# Side-chain changes in a minibinder against a Bacillales N-acetyltransferase

The target is an N-acetyltransferase from Bacillales.

Target sequence: METIVRRATEDDIYDLINLMYEAYEPIRALGINFQSANPTEASIRKNLEENICFILESGDEIVSTLSLRMPWSDNPGPYYFPHIWWFATSPKYKNKKFGSKLLNYVENDYLLNHLNVPAVSLGTADHHPWLIDMYVKKGYQKFGKQDLKKGHITQYLVKVLNQDKFKGTEELKEKFNQVIFEEGETIEI

Starting binder sequence: SKLLKDFKKPKNLKELIAFGEKYSKDKGIKNFVDILKFGEEEEFEIIVKELEPFIKRVDRKMQ

Backbone model:
Amino acid sequence: METIVRRATEDDIYDLINLMYEAYEPIRALGINFQSANPTEASIRKNLEENICFILESGDEIVSTLSLRMPWSDNPGPYYFPHIWWFATSPKYKNKKFGSKLLNYVENDYLLNHLNVPAVSLGTADHHPWLIDMYVKKGYQKFGKQDLKKGHITQYLVKVLNQDKFKGTEELKEKFNQVIFEEGETIEI
Amino acid sequence: SKLLKDFKKPKNLKELIAFGEKYSKDKGIKNFVDILKFGEEEEFEIIVKELEPFIKRVDRKMQ
């Protein structure tokens, strides 16, 4: 079945609510307080206005979504990199790798080839090592932690997309006082 | 508006940085000025295209 990536619009709000609600059910079952696990029309609309929201369609169905908080937005990530959040894939299609397909498009087609950004970041809960391992297998590296007062520590991860540009940004670690780094922690190129 | 007219004037990355410095009271504009230091001239037109929705949003806040 053919897939298409496009940006979401307001016409997608109710489909996005349903997708995110279903995809985040395991997170709600564990008691983890992610805002994305309880989507509303208002929260989706705000995300569309402030951030870049991608969707993956299979046929006429939205099967995965991924949003970017850009460093110039009202709610940037912890670094001067695009920051992935609200990444959700339909639980109906476990073996189709729709999440990986959308992530690959955003990393390579959009962030690297279109924008030529140095890196991309994301955050996940530190007590879910299987999520961290999954991202490490996709080329992400652990880089800083932060307590956002949500009942868990947020582990940040960074994937280098353009090595030469990334070398020019290495002083960024010193700017982020609220992020906790282990001694000597750095991103390997 | 003046912000949008000034945003359309830059012809290269150096001039875009100067535009951003003029409006750096806005936190988001200040952030992209810092990022533009790592930009390459070949990226200018794409950067302008991707920044335009953000600049329009800032302009609405100023009115």
């Amino acid at each position: 079945m053919e897939t298409i990536v496009r940006r979401a619009t307001e016409d997608d709000i109710y489909d996005l609510i349903n997708l995110m609600y279903e995809a985040y059910e395991p997170i709600r079952a564990l008691g983890i307080n992610f805002q994305s696990a309880n989507p509303t029309e208002a929260s989706i609309r705000k995300n569309l206005e402030e951030n870049i929201c991608f969707i993956l369609e299979s046929g006429d169905e939205i099967v995965s979504t991924l949003s970017l908080r850009m460093p110039w937005s009202d709610n940037p990530g912890p670094y001067y990199f695009p920051h992935i959040w609200w990444f959700a894939t339909s639980p109906k299609y476990k073996n189709k790798k729709f999440g990986s397909k959308l992530l690959n498009y955003v990393e390579n087609d959009y962030l690297l080839n279109h924008l030529n950004v140095p890196a991309v970041s994301l955050g996940t809960a530190d007590h879910h090592p299987w999520l961290i391992d999954m991202y490490v297998k996709k080329g992400y590296q652990k880089f800083g932690k932060q307590d956002l007062k949500k009942g868990h520590i947020t582990q940040y991860l960074v994937k280098v997309l353009n090595q030469d540009k990334f070398k020019g940004t290495e002083e960024l670690k010193e700017k982020f006082n609220q992020v906790i780094f282990e001694e000597g922690e750095t991103i390997e190129i | 508006s003046k912000l949008l007219k000034d945003f359309k004037k830059p012809k290269n990355l150096k001039e875009l940085i100067a535009f951003g410095e003029k409006y750096s009271k806005d936190k988001g504009i200040k952030n992209f000025v810092d990022i533009l230091k790592f930009g390459e001239e070949e990226e200018f037109e794409i950067i302008v295209k991707e920044l335009e929705p953000f600049i329009k949003r800032v302009d609405r806040k100023m009115q």

All structures and binding outcomes here are computational predictions, and none has been measured.

## The binder's helices 3 and 4

The first variant, p.Ile46Leu, alters a binder helix 4 residue that rests on the target's His114. When it is introduced, the predicted complex is far weaker than that of the parent, the best design so far. The binder no longer settles into a reliable position. Leucine is similarly hydrophobic but branches differently, so shape probably matters here.

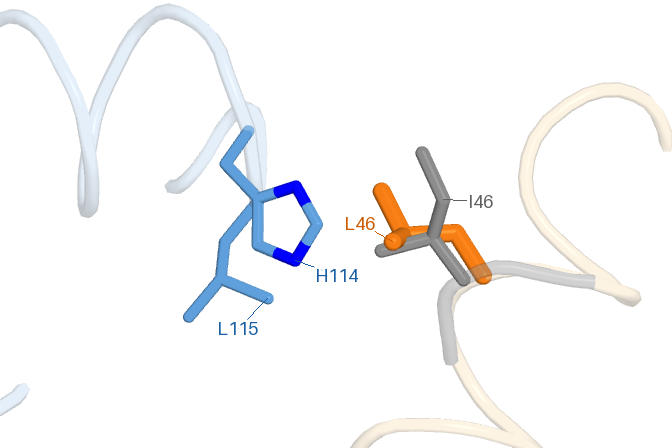
The p.Ile46Leu site beside target His114 and Leu115, with the old side chain gray, the new one orange and target residues blue. These views use one predicted model apiece and draw its polar contacts as dashes; only those that persist from model to model count as bonds in the text.

In p.Arg57Tyr, the binder's arginine starts out salt-bridged to the target's Glu50 and Asp74. With tyrosine present, the binder's hold is expected to loosen greatly. No dependable pose emerges, plausibly because a neutral ring cannot pair with these acids as arginine does.

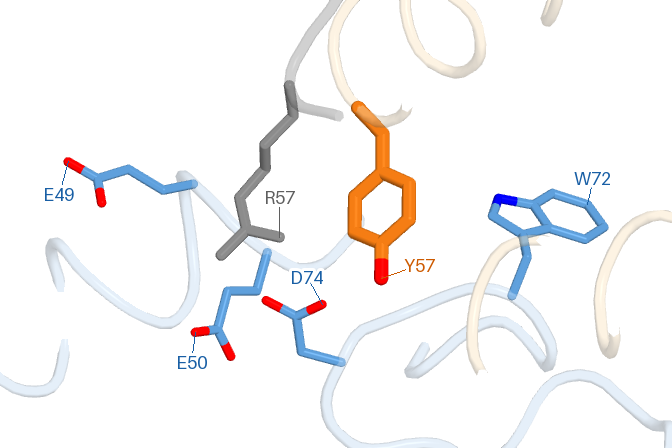
The p.Arg57Tyr variant overlaid on the parent's pose, near target Glu49, Glu50, Trp72 and Asp74.

On helix 3, p.Asn31Tyr replaces an amide that hydrogen-bonds to the backbone of target Pro71. The change probably impairs binding severely, going by the prediction. The binder's placement becomes uncertain, suggesting that a bulky ring cannot stand in for the short polar contact.

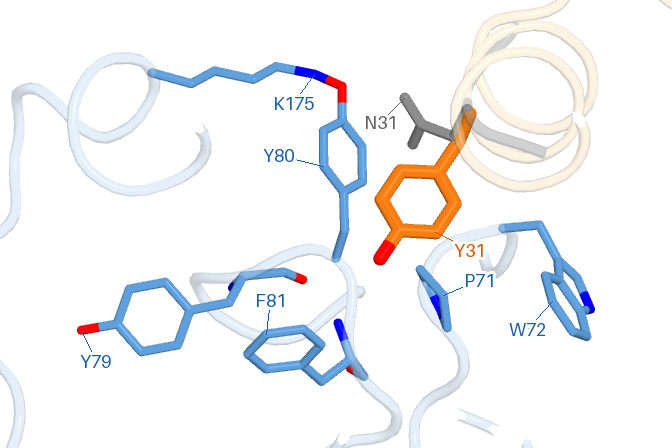
The p.Asn31Tyr variant overlaid on the parent's pose, near target Pro71, Trp72 and Tyr80.

The change p.Phe38Ser removes a ring that only grazes the target's Lys165 and Glu171. This variant's computed binding is weaker than the parent's. Serine just brushes target Leu172, and binder Lys30 comes close to target Lys175. Lost hydrophobic surface and repulsion between the lysines may both contribute.

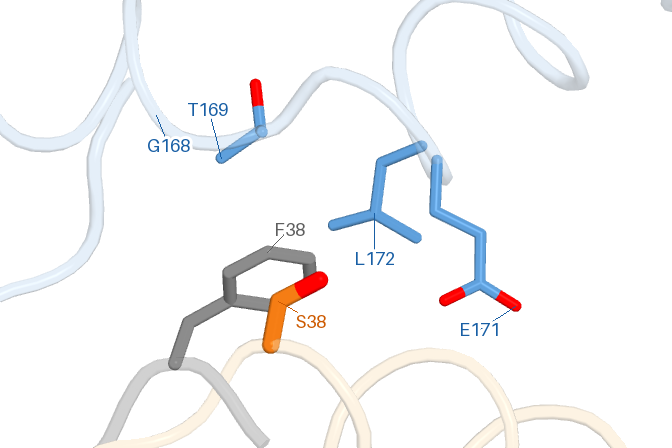
The p.Phe38Ser site with target Gly168, Thr169, Glu171 and Leu172.

## The binder's connecting loop and its flanking helices

In the loop, p.Glu40Phe replaces a glutamate in marginal contact with target Asn116 and Lys165. When it is introduced, the modelled complex is far tighter, and this variant becomes the parent. The ring lies against target Asn116 and Val117. Nearby, binder Phe38 gains packing with target Pro118, and the binder's Gly39 backbone hydrogen-bonds to target Lys165. A better-seated loop apparently outweighs the losses on helix 4, where binder Glu50 lets go of target His114 and Leu115, and binder Arg57 of target Asp74.

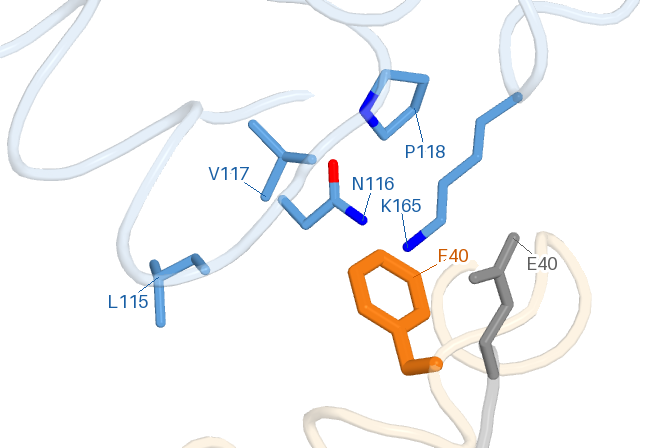
The p.Glu40Phe site with target Asn116, Val117, Pro118 and Lys165.

The binder glutamate replaced in p.Glu50Tyr forms a salt bridge with target Arg7, and both touches and hydrogen-bonds to target Tyr110. With tyrosine there, the hold is predicted to loosen sharply. The complex has no well-defined arrangement, likely because Arg7 loses its countercharge.

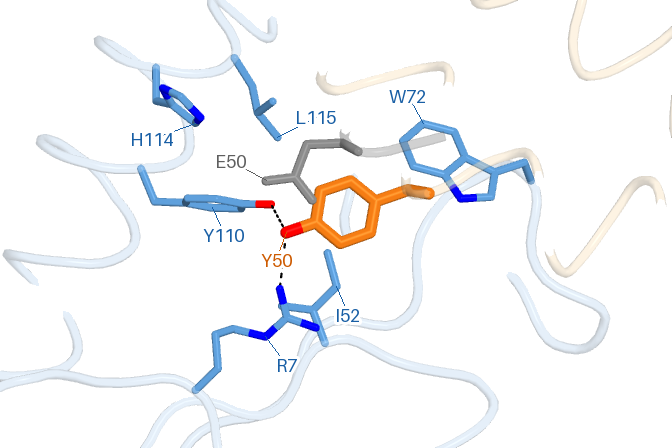
The binder's p.Glu50Tyr site with target Arg7, Tyr110 and His114.

Further along helix 4, p.Phe54Tyr adds a hydroxyl to a ring lying against target Trp72. This is predicted to impair binding. Tyrosine keeps that contact and reaches target Ser73 and Asp74, while binder Arg57 gains a hydrogen bond to the backbone of target Glu50. These gains do not explain the decline, though partly burying a hydroxyl may be costly.

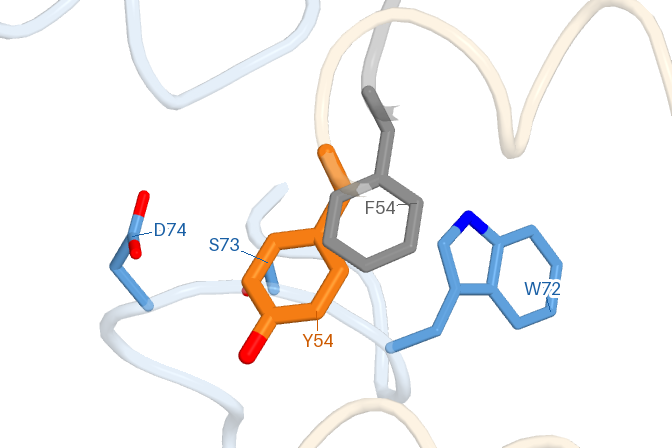
The p.Phe54Tyr site with target Trp72, Ser73 and Asp74.

With p.Phe38Lys we return to a binder ring that now nestles among target Tyr80, Pro118, Lys165 and Lys167. The variant's computed binding is far weaker than the parent's, and its docking is unresolved. As with serine, the ring is probably missed, and a positive charge beside the target's lysines may add repulsion.

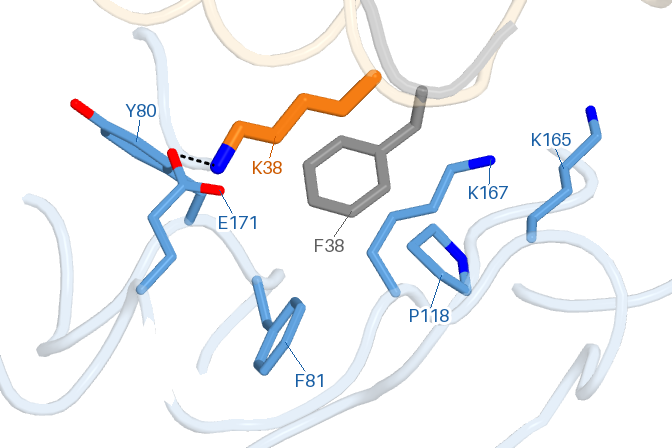
The p.Phe38Lys site with target Tyr80, Pro118, Lys165 and Lys167.

The change p.Phe40Val shrinks the loop residue covering target Asn116 and Val117. When it is introduced, the predicted complex is much weaker. No convincing pose remains. Since phenylalanine outperforms both valine and glutamate, the site seems to need reach as well as hydrophobicity.

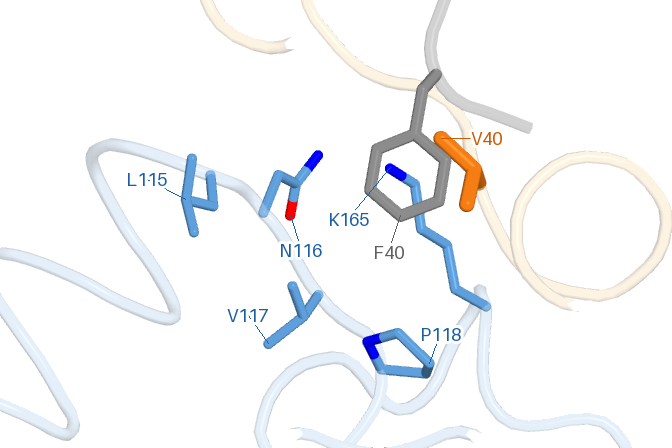
The p.Phe40Val variant overlaid on the parent's pose, near target Asn116, Val117 and Pro118.

In p.Asn31Phe, the outgoing asparagine leans on target Pro71 and bonds to its backbone. With phenylalanine present, the modelled hold loosens greatly. The ring meets target Val179 instead, and binder Asp34 loses its packing against target Tyr80. As with tyrosine, a ring here probably sacrifices the hydrogen bond and disturbs the seating of helix 3.

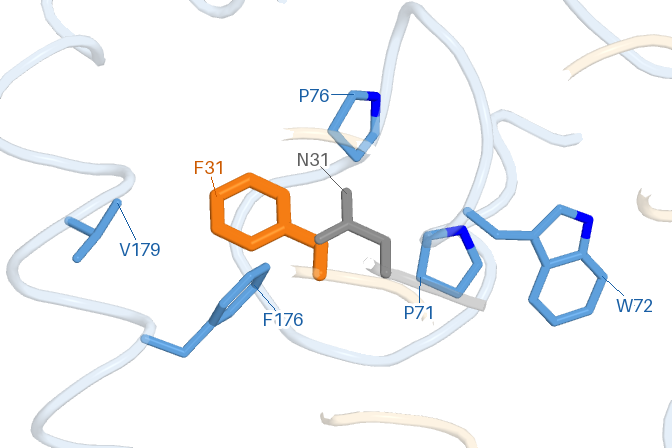
The p.Asn31Phe site with target Pro71, Trp72 and Val179.

Back in the loop, p.Glu43Asp shortens an acid that lies along target Asn116, hydrogen-bonds to it and pairs with target Lys165. The change is expected to impair binding severely. Aspartate makes no lasting contact, binder Phe38 leaves target Pro118, and binder Phe40 leaves target Asn116, although binder Arg57 regains target Asp74. The charge seems useful only with glutamate's reach.

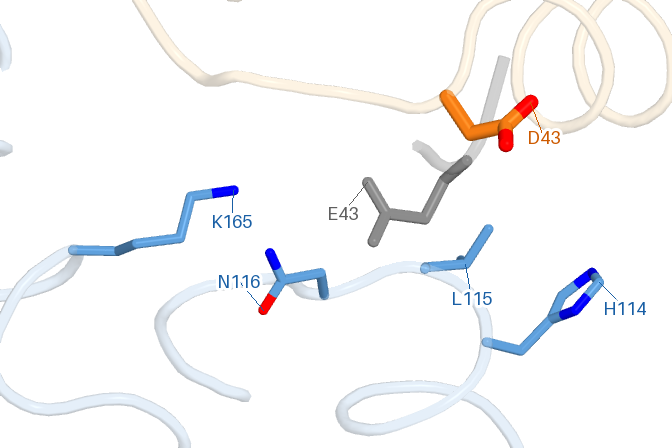
The p.Glu43Asp site with target Asn116 and Lys165.

## The helix faces toward target His114, Tyr80 and Trp72

The change p.Ile46Tyr puts a ring where isoleucine meets target His114. This variant's predicted binding falls far below the parent's. Tyrosine still contacts His114, and binder Phe40 even picks up target Leu115, so the contacts offer no explanation. A strict shape preference would fit both this and the leucine result.

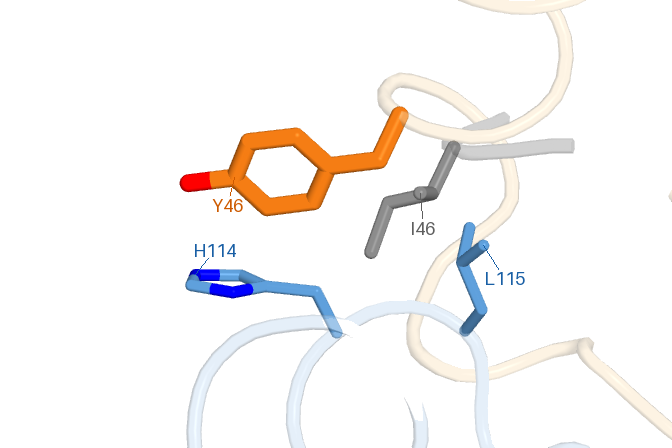
The p.Ile46Tyr site with target His114 and Leu115.

In p.Glu50Gln, an amide replaces the binder carboxylate that engages target Arg7 and Tyr110. When it is introduced, the computed complex is far weaker. The binder cannot be placed with confidence. Glutamine nearly matches glutamate in size, so this and the tyrosine variant point to the negative charge as the likely requirement.

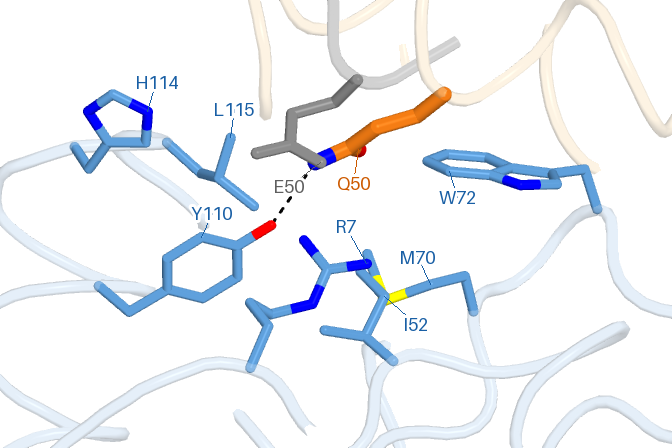
The binder's p.Glu50Gln site with target Arg7, Tyr110 and His114.

On helix 3, p.Asp34Glu lengthens an acid that sits against target Tyr80 and forms a salt bridge with target Lys175. With glutamate present, the hold is predicted to tighten, and the change is carried forward. Glutamate keeps the Tyr80 contact but not the salt bridge. The contacts leave the gain unexplained; glutamate's greater helix propensity may help.

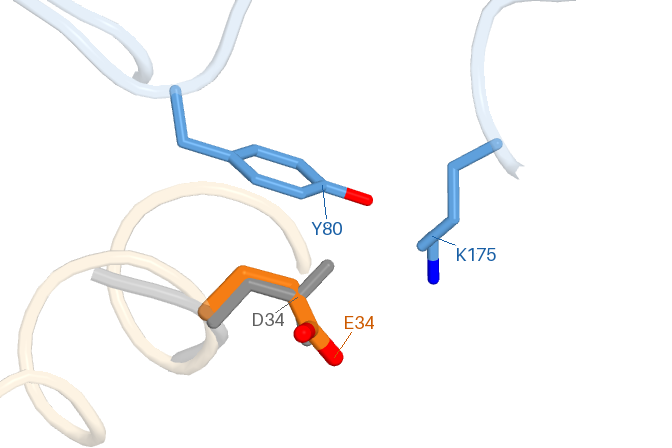
The p.Asp34Glu site with target Tyr80 and Lys175.

The change p.Leu51Phe enlarges a helix 4 side chain that abuts target Trp72. By the prediction, it probably impairs binding. Phenylalanine touches the same tryptophan and gains no partner, so the extra bulk may simply fit less well.

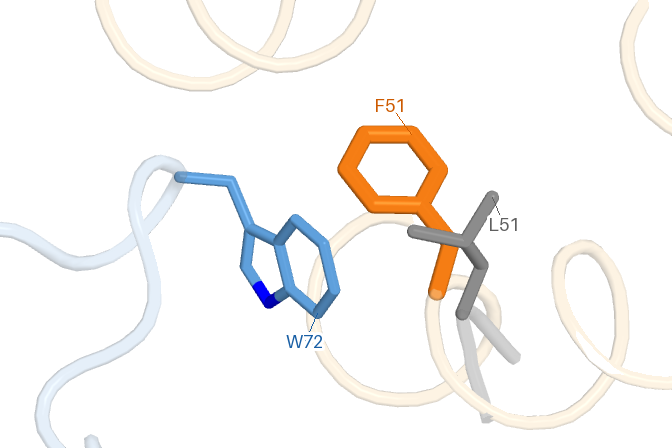
The p.Leu51Phe site with target Trp72.

In p.Ile46Gly, the side chain facing target His114 is removed altogether. The variant's modelled binding is far weaker than the parent's. Glycine only skims target His114 and Leu115. Binder Phe38 trades target Phe81 for Gly168, Thr169 and Leu172, while binder Asn31 and Glu34 lose their packing with target Pro71 and Tyr80, respectively. This suggests that isoleucine's particular shape helps position the whole binder.

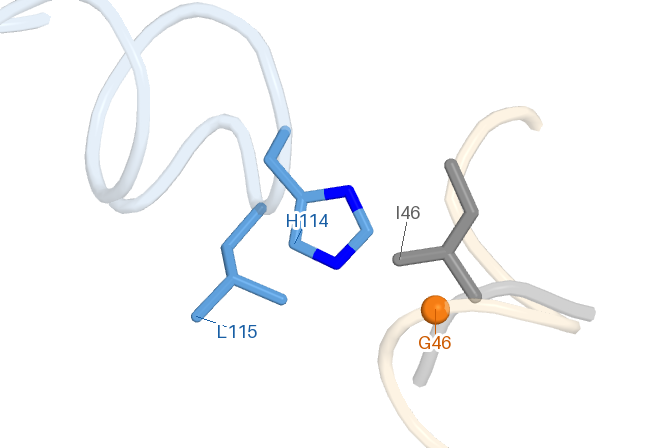
The p.Ile46Gly site with target His114 and Leu115.

The helix 3 isoleucine replaced in p.Ile35Phe contacts target Pro71 and Tyr80. When phenylalanine is introduced, the predicted complex is tighter, and the change is kept. The ring retains Pro71 and exchanges Tyr80 for target Trp72 and Val117, while binder Phe40 slips off target Asn116. The benefit probably comes from bridging separate target loops with one hydrophobic side chain.

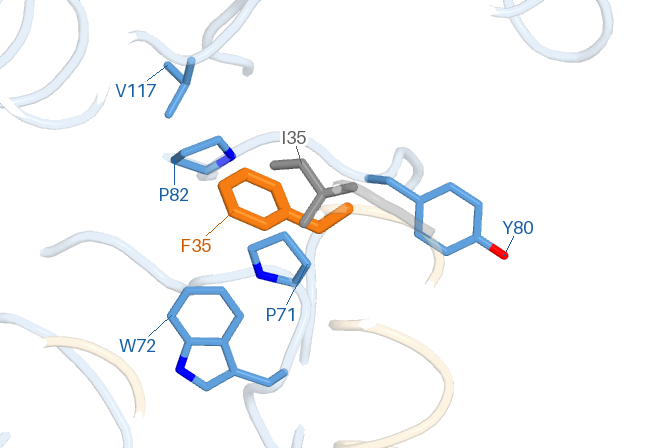
The p.Ile35Phe site with target Pro71, Trp72, Tyr80 and Val117.

## The interface as a whole

The best design is p.Asp34Glu + p.Ile35Phe + p.Glu40Phe. It is predicted to bind far better than the starting binder, with a confidently modelled interface.

Its sequence: SKLLKDFKKPKNLKELIAFGEKYSKDKGIKNFVEFLKFGFEEEFEIIVKELEPFIKRVDRKMQ

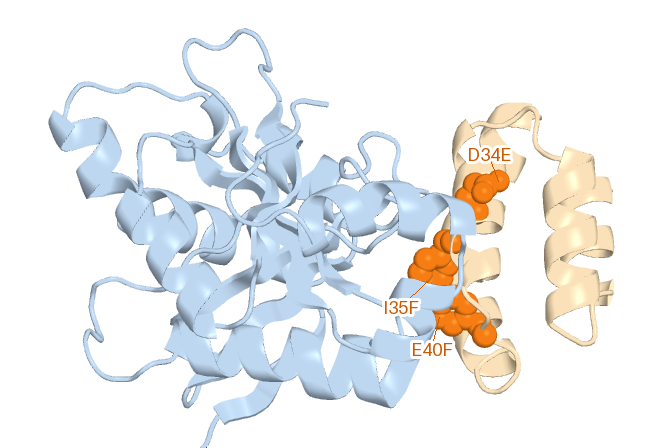
The final complex, with the target pale blue, the binder pale orange and side chains that differ from the start as orange spheres.

The predictions favor phenylalanine at binder positions 35, 38 and 40, covering the target loops that bear Pro71, Trp72, Phe81, Val117 and Pro118. Binder Phe32, which was never varied, joins Leu51 and Phe54 around target Trp72. Against target His114, isoleucine at binder position 46 is preferred to leucine, tyrosine or glycine.

Among polar residues, they favor binder Asn31 at the backbone of target Pro71, and binder Arg57 beside the acidic target Glu49 and Glu50. Glutamate suits binder position 34 against target Tyr80, position 43 toward target Asn116 and Lys165, and position 50 toward target Arg7 and Tyr110.

On the binder, the predictions argue against rings at 31, 50 and 57, serine or lysine at 38, valine or glutamate at 40, and added bulk at 51 or 54. Conservative changes deserve equal caution, since shortening Glu43, neutralizing Glu50 or moving the branch of Ile46 each greatly weakens predicted binding.